# An antibody against a DUF2007 protein, substitution by substitution

Let us begin with a tryptophan. It sits on a helix near the end of our target, a DUF2007 domain-containing protein from Stanieria, and our starting antibody Fv gathers both of its chains around it. Every structure and binding verdict here is computed, and none is measured.

Here is the target: MSWITVRMTKARWEAELMQQILAAYDIPSRVIDIGVGIYFGQGSQAALQVHTKNQWTALLLLSSPEDH

Here is the starting antibody: VH: DVKLVESGGGLVKLGGSLKLSCAASGFTVSSALMSWVRQTPEKRLELVATITDEDGFKYHPDTMKGRFTISRDNAKNTLYLQMSSLKSEDTALYYCARIRGRRSGAIDYWGQGTTLTVSS VL: DVVMTQTPLSLPVSLGDPASISCRSSQSLVLSNGNTFLHWYLQKPGQSPKLLIYKVSNRASGVPDKFSGSGSGTDFTLKISRVEAEDQGVYFCSQSSRSNLTFGGGTKLEIK

The two are predicted to dock like this:
Amino acid sequence: MSWITVRMTKARWEAELMQQILAAYDIPSRVIDIGVGIYFGQGSQAALQVHTKNQWTALLLLSSPEDH
Amino acid sequence: DVKLVESGGGLVKLGGSLKLSCAASGFTVSSALMSWVRQTPEKRLELVATITDEDGFKYHPDTMKGRFTISRDNAKNTLYLQMSSLKSEDTALYYCARIRGRRSGAIDYWGQGTTLTVSS
Amino acid sequence: DVVMTQTPLSLPVSLGDPASISCRSSQSLVLSNGNTFLHWYLQKPGQSPKLLIYKVSNRASGVPDKFSGSGSGTDFTLKISRVEAEDQGVYFCSQSSRSNLTFGGGTKLEIK
């Protein structure tokens, strides 16, 4: 069972908010601090990860609620 | 009105490469979750790739990994599928598809498709 | 991946008669918040697929009320109350609840 990134955020709290969205659907996720790597100038950057078997569903659930 | 027009299909030899295009109009391609879906000669539908509406995260099923890459050009409002290491099983009609947001989860628009034929 | 099984594969129907198409998934499509991303598409001869029903029972814009969807868990049904010539084509069910987007094998509806 492996983890894959489905979002990268400027701050950890943004990834944690998205984690709460996934938790509402009982999709396990984790938040990894990435630091200032290739995203410098954005504070404490984070990655939101899910198990690979949940990747596509997570991408759908994290999308905008509806196009206008 | 929403339109999706695929192009770039054709006849390609085993192991070859080809890039498909999908010109979108009536909406901004980066505002939607976009996919490529193919229809085999047996008429089965299969997801090929998806790109997200925000930061452009990409999904490819395991059978497509390393061979196919979805991308988009927001300035041209165009979706792409780069294909390489083509196999005979990749012969299909390739559709560009728009997925409504998470409240529906469904494809609400399909293009007319572009045909890829992989020959030996 | 979630396997979607449609029955029947071929459905000859007399003009004006009702039709019913079954779709079964290899695992429950119900997410913990109650959403079920089970959809139906119609591909008329020579055309690309078009959305008919989304989330089990919601008709897409412009779809007549003779089309209705129902079901839960793993068993889903599309019903057509009165079949007309323009309803001919291949009907696909699809799920986007689990793993990735997958489709049933299709049901070809023809006027006999």

Numbering runs sequentially along each chain, not by an antibody scheme. Antibody residues are labelled heavy or light; all others, like our tryptophan, Trp56, belong to the target. Each mutant is compared with the template, the best design so far.

## Light L31F

After light L31F, the predicted interface is far more stable. In CDR-L1, leucine and phenylalanine both lie against Tyr25, but an aromatic ring probably offers the tyrosine a broader, flatter partner. Nearby, light Asn33 gains a hydrogen bond to the Ala24 backbone as light Ser32 loses one. This becomes our template.

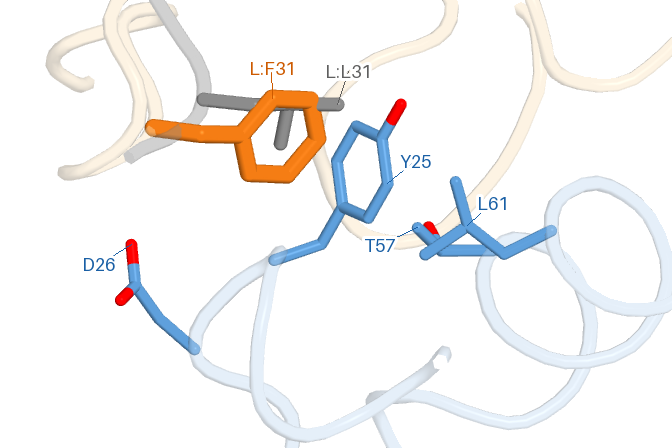
Light L31F near Tyr25 and Asp26, with the old side chain gray, the new one orange and target residues blue. Here and below, any dashes link polar atoms that lie close in one sampled model; the description keeps to bonds found in a majority of the models.

## Heavy S31T and G101M

Should heavy S31T and G101M be adopted, we expect the target to be held about as tightly. Heavy position 31 only grazes Ser64 either way. In CDR-H3, the glycine brushes the target, while the methionine finds no lasting partner, so its bulk seems to go unused. The template stands.

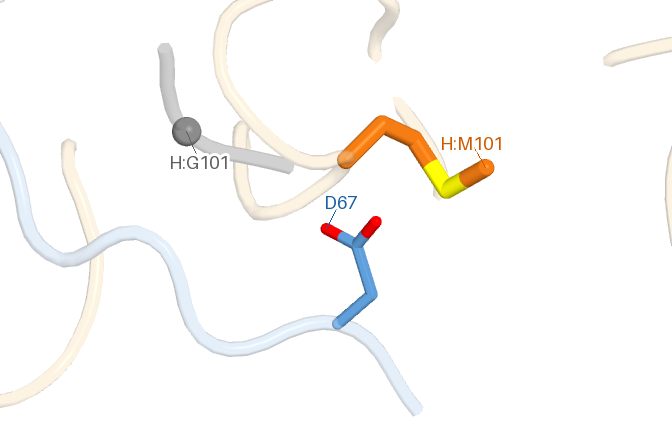
Heavy G101M near Asp67, with the old binder laid onto the new pose.

## Light S96R

The light S96R mutant is predicted to bind far worse. The small CDR-L3 serine rests against Trp56. Arginine reaches Leu60 too, but light Asn100 loses its contact with the tryptophan. A long, charged side chain likely crowds this greasy spot, and we discard it.

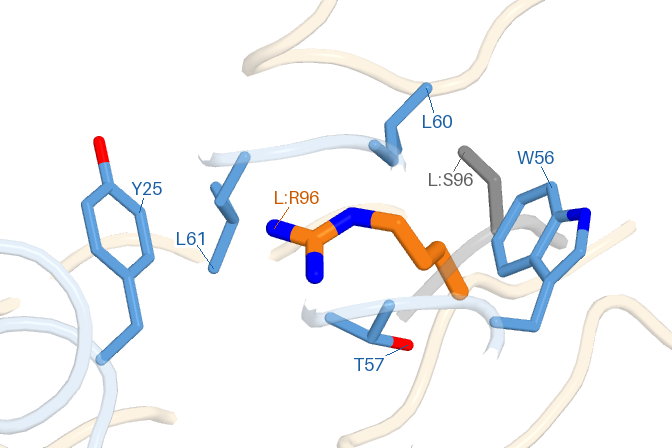
Light S96R among Tyr25, Trp56, Leu60 and Leu61.

## Heavy Y59H and light S96A

With heavy Y59H and light S96A, the modelled interface is about as stable as before. Histidine covers Gln55 and Trp56 as tyrosine does, and alanine takes the serine's place against Trp56. A ring for a ring, small for small: we keep the template.

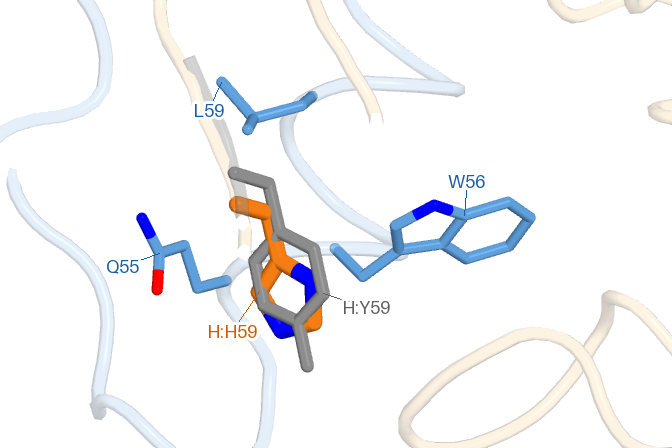
Heavy Y59H beside Gln55, Trp56 and Leu59.

## Heavy F57G and light S99M

If we adopt heavy F57G and light S99M, the predicted grip tightens. That may surprise you, since glycine gives up the phenylalanine's packing on Thr5, Val6 and Arg7 and hardly reaches Leu59. The methionine keeps the serine's backbone hydrogen bond to Thr57, while heavy Arg102 gains contact with Tyr25. These contacts don't clearly explain the gain or tell us which substitution earns it. Both enter the template.

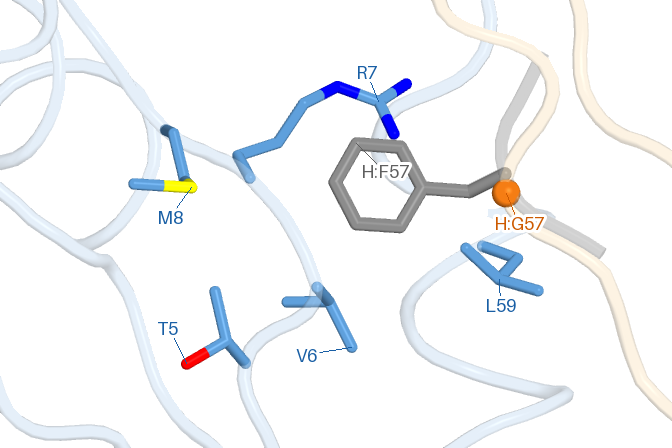
Heavy F57G near Thr5, Val6, Arg7 and Leu59.

## Light L101F

For light L101F, computed binding is worse. Both side chains meet Trp56, and farther off heavy Arg102 loses Tyr25. Perhaps the rigid ring fits this space less comfortably than leucine, which we retain.

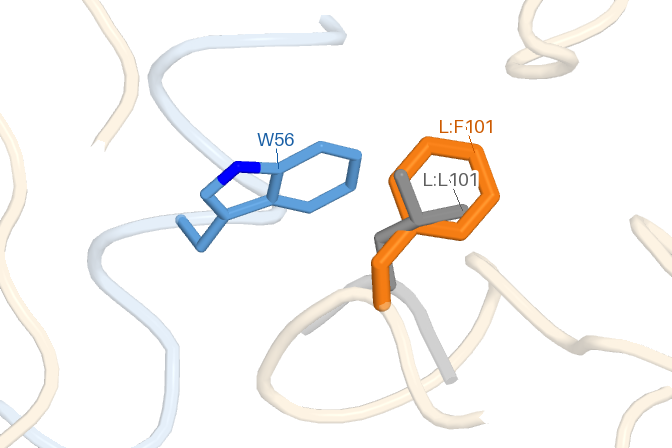
Light L101F beside Trp56.

## Heavy T50V and R98Y

The interface after heavy T50V and R98Y is predicted to be far less stable. Valine has threonine's shape and still touches Trp56, but lacks the hydroxyl that hydrogen-bonds to it. Tyrosine, meanwhile, cannot replace the arginine's salt bridge to Glu66. Either loss could be responsible, and we take neither substitution.

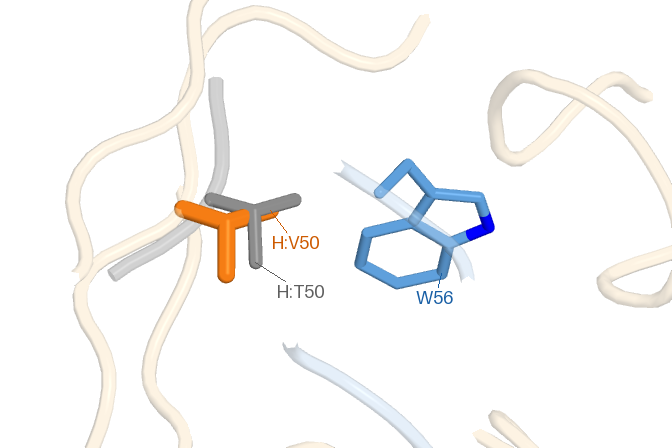
Heavy T50V beside Trp56.

## Heavy G105D and light F31A

Should heavy G105D and light F31A go in, the expected hold is far weaker. The model no longer settles on a reliable pose, so we can only reason from the template. Alanine removes the ring against Tyr25, and aspartate adds a charge where glycine skims the hydrophobic Leu60. We drop the pair.

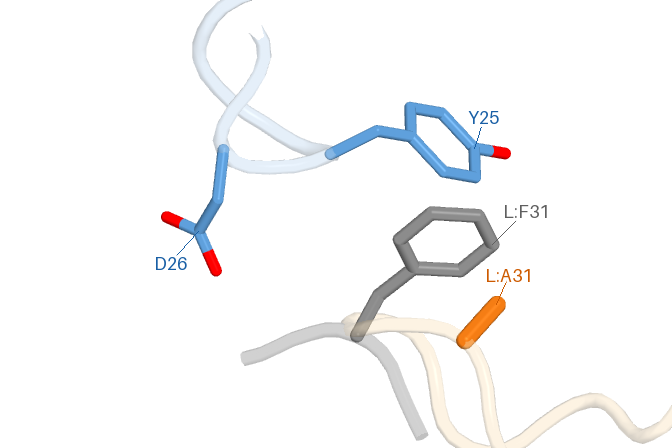
Light F31A with Tyr25 and Asp26.

## Heavy D55E

The heavy D55E mutant binds no differently in the prediction. Neither acid keeps a steady contact with the target, although neighbouring heavy Glu54 now rests on Arg7. The template is unchanged.

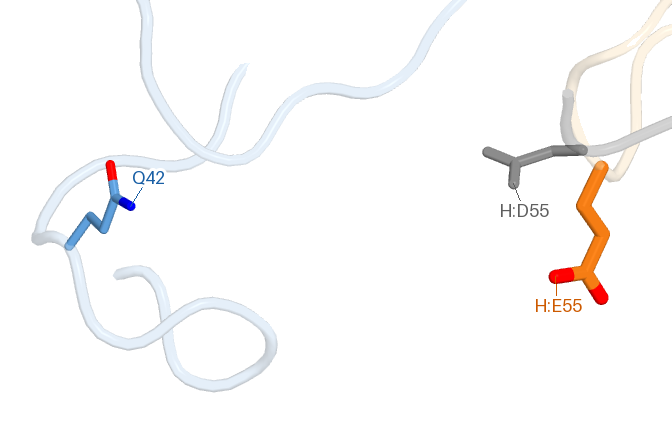
Heavy D55E with Gln42.

## Light F31L and M99S

Reverting with light F31L and M99S leaves a far less stable predicted interface. Leucine still meets Tyr25, and serine still bonds to Thr57 through its backbone, though heavy CDR-H3 loses packing on Ile21, Tyr25 and Pro65. Our first mutant suggests that the missing ring explains at least part of this. Light Phe31 and Met99 stay.

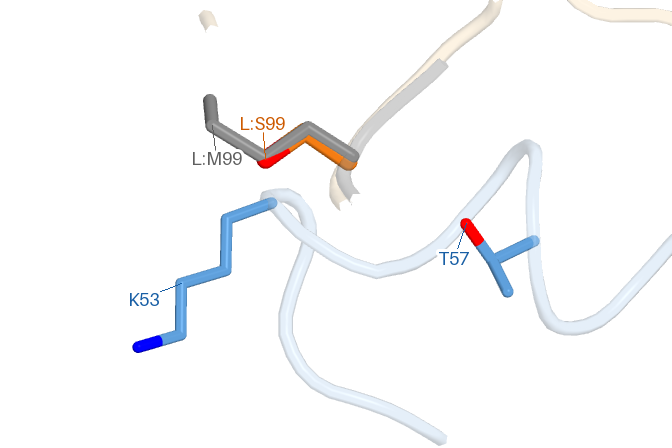
Light M99S near Lys53 and Thr57.

## Heavy L33I and D55E

Should we take heavy L33I and D55E, the target is expected to be held more tightly. In CDR-H1, leucine leans on Leu60, whereas isoleucine lies against Ser63 and Pro65. Heavy Thr52 and Asp53 also settle onto that stretch, though the latter gives up a salt bridge to Arg7.

Heavy Glu55 still has no steady partner and made no difference alone, so the isoleucine, branched closer to the backbone, is the likelier cause. We carry both forward.

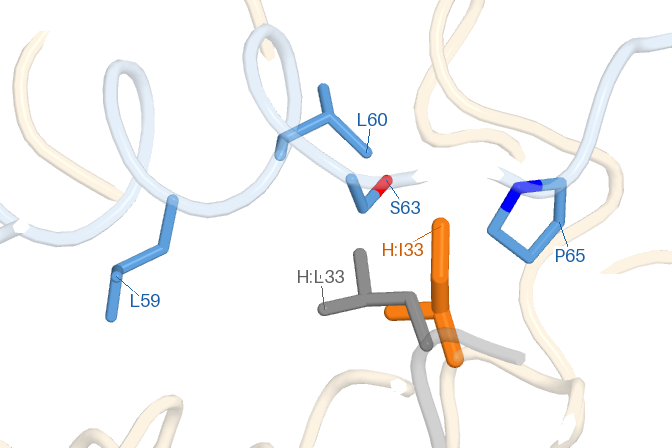
Heavy L33I among Leu59, Leu60, Ser63 and Pro65.

## Light N100S

For light N100S, modelled binding is much the same. Serine touches Trp56 as asparagine does, so the amide appears dispensable. We stay with the template.

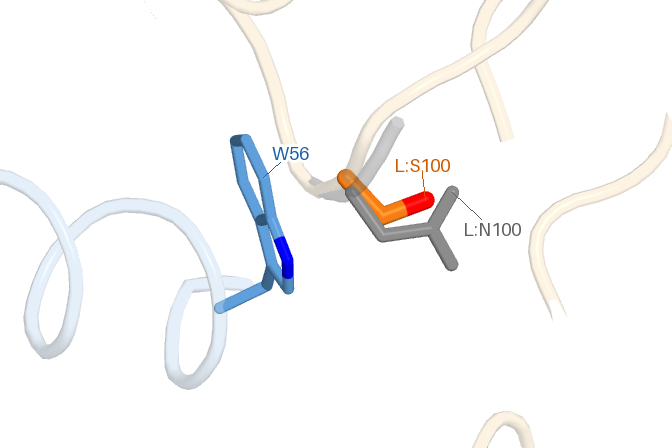
Light N100S beside Trp56.

## Heavy G101S and R102S

After heavy G101S and R102S, the computed interface is less stable. Heavy Arg102 runs along the target's tail, packing on Pro65, forming a salt bridge with Glu66 and bonding through its backbone to Asp67. Its replacement reaches only Leu60, Ser63 and Ser64. Heavy Ser101 adds a hydrogen bond to Asp67, apparently too little compensation, and we set the mutant aside.

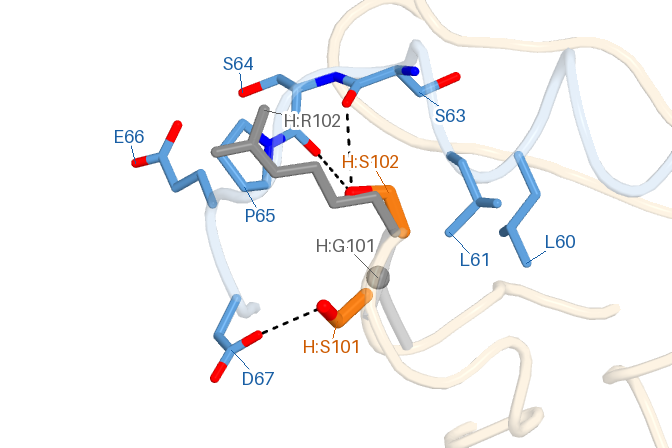
Heavy R102S and G101S along Leu60, Leu61 and the stretch from Ser63 to Asp67.

## Heavy R100Q

Were we to adopt heavy R100Q, the predicted hold would weaken. The arginine lies against His68 and hydrogen-bonds to its backbone. Glutamine merely grazes Glu66, and heavy Ser104 lets go of Asp67. Length and positive charge both plausibly help along this acidic tail, so the arginine stays.

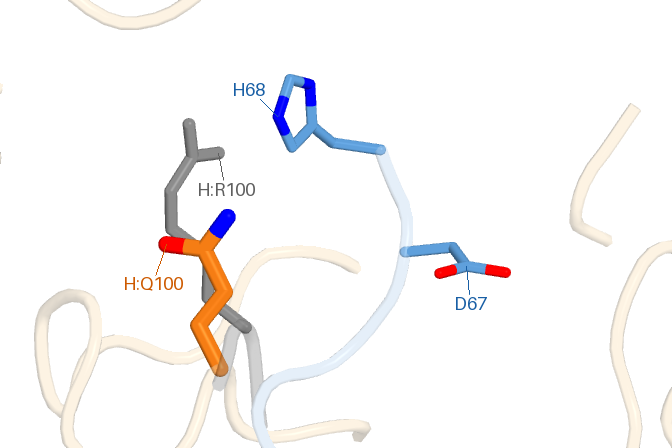
Heavy R100Q near Asp67 and His68.

## Heavy Y59H and light S97N

The mutant with heavy Y59H and light S97N is predicted to bind worse. Histidine again covers Gln55 and Trp56, and asparagine, like serine, scarcely meets Thr57. However, light Met99 loses its backbone bond to Thr57. Since the histidine was tolerated earlier, we may suspect the asparagine, though template and partner substitution both differ here. Neither is kept.

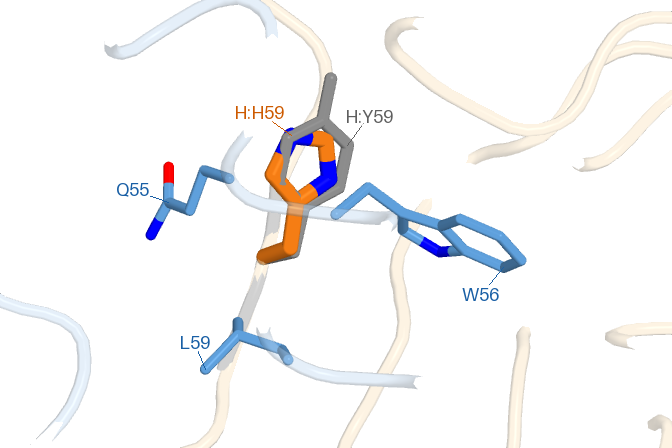
Heavy Y59H with Gln55, Trp56 and Leu59.

## Heavy T50V and T52E

With heavy T50V and T52E, the modelled interface is far less stable, and no trustworthy pose emerges. Valine again removes the hydroxyl that bonds to Trp56, while glutamate puts a longer, charged side chain where threonine nestles against Leu59 and Ser63. Both could hurt, and we keep the threonines.

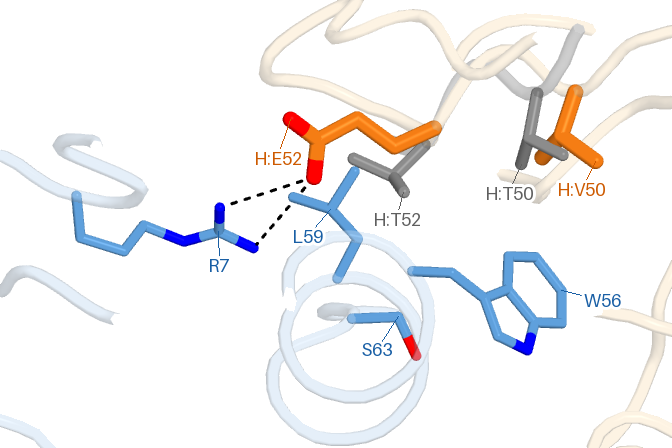
Heavy T52E and T50V with Arg7, Trp56, Leu59 and Ser63.

## Heavy R102G and light M99E

Should heavy R102G and light M99E be adopted, we expect a weaker hold. Glutamate preserves the backbone bond to Thr57, but glycine abandons the arginine's contacts from Ser63 to Asp67, and heavy Ile33 and Asp53 both lose Pro65. The missing arginine is the likelier culprit, although it is never changed alone. The template stands.

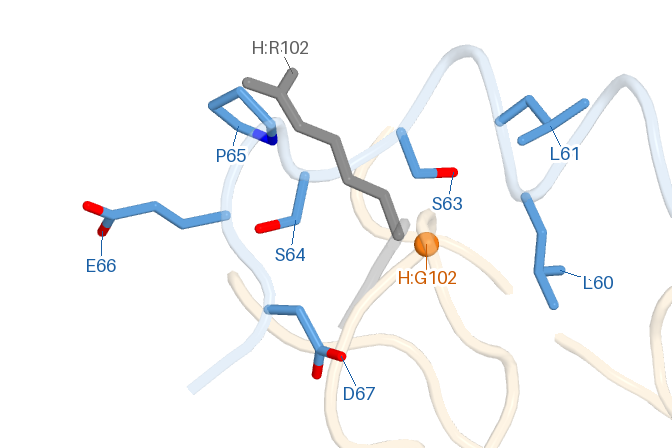
Heavy R102G near Leu60, Leu61 and the stretch from Ser63 to Asp67.

## What this target wants

Our best design carries light L31F and S99M with heavy L33I, F57G and D55E. Its interface is confidently modelled, and it is predicted to bind far better than the start.

Here is its sequence: VH: DVKLVESGGGLVKLGGSLKLSCAASGFTVSSAIMSWVRQTPEKRLELVATITDEEGGKYHPDTMKGRFTISRDNAKNTLYLQMSSLKSEDTALYYCARIRGRRSGAIDYWGQGTTLTVSS VL: DVVMTQTPLSLPVSLGDPASISCRSSQSLVFSNGNTFLHWYLQKPGQSPKLLIYKVSNRASGVPDKFSGSGSGTDFTLKISRVEAEDQGVYFCSQSSRMNLTFGGGTKLEIK

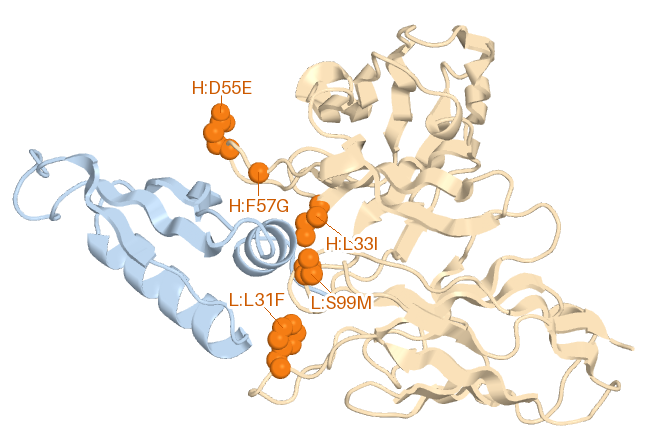
The final complex, with the target pale blue, the binder pale orange and side chains that differ from the start as orange spheres.

So what do the predictions favor? At Tyr25, they favor an aromatic partner at light position 31. Around Trp56, they favor a close fit: a small residue at light 96, leucine at light 101, a ring at heavy 59 and probably the hydroxyl of heavy Thr50. Along the tail, they favor isoleucine at heavy 33 against Ser63 and Pro65, with arginines at heavy 100 and 102 reaching the acidic end. Glycine at heavy 57 and methionine at light 99 are supported as a pair, while heavy 55 and light 100 tolerate conservative changes.

They argue against crowding the tryptophan, shortening those arginines and, more tentatively, placing acids at heavy 52 or 105, next to the target's leucines.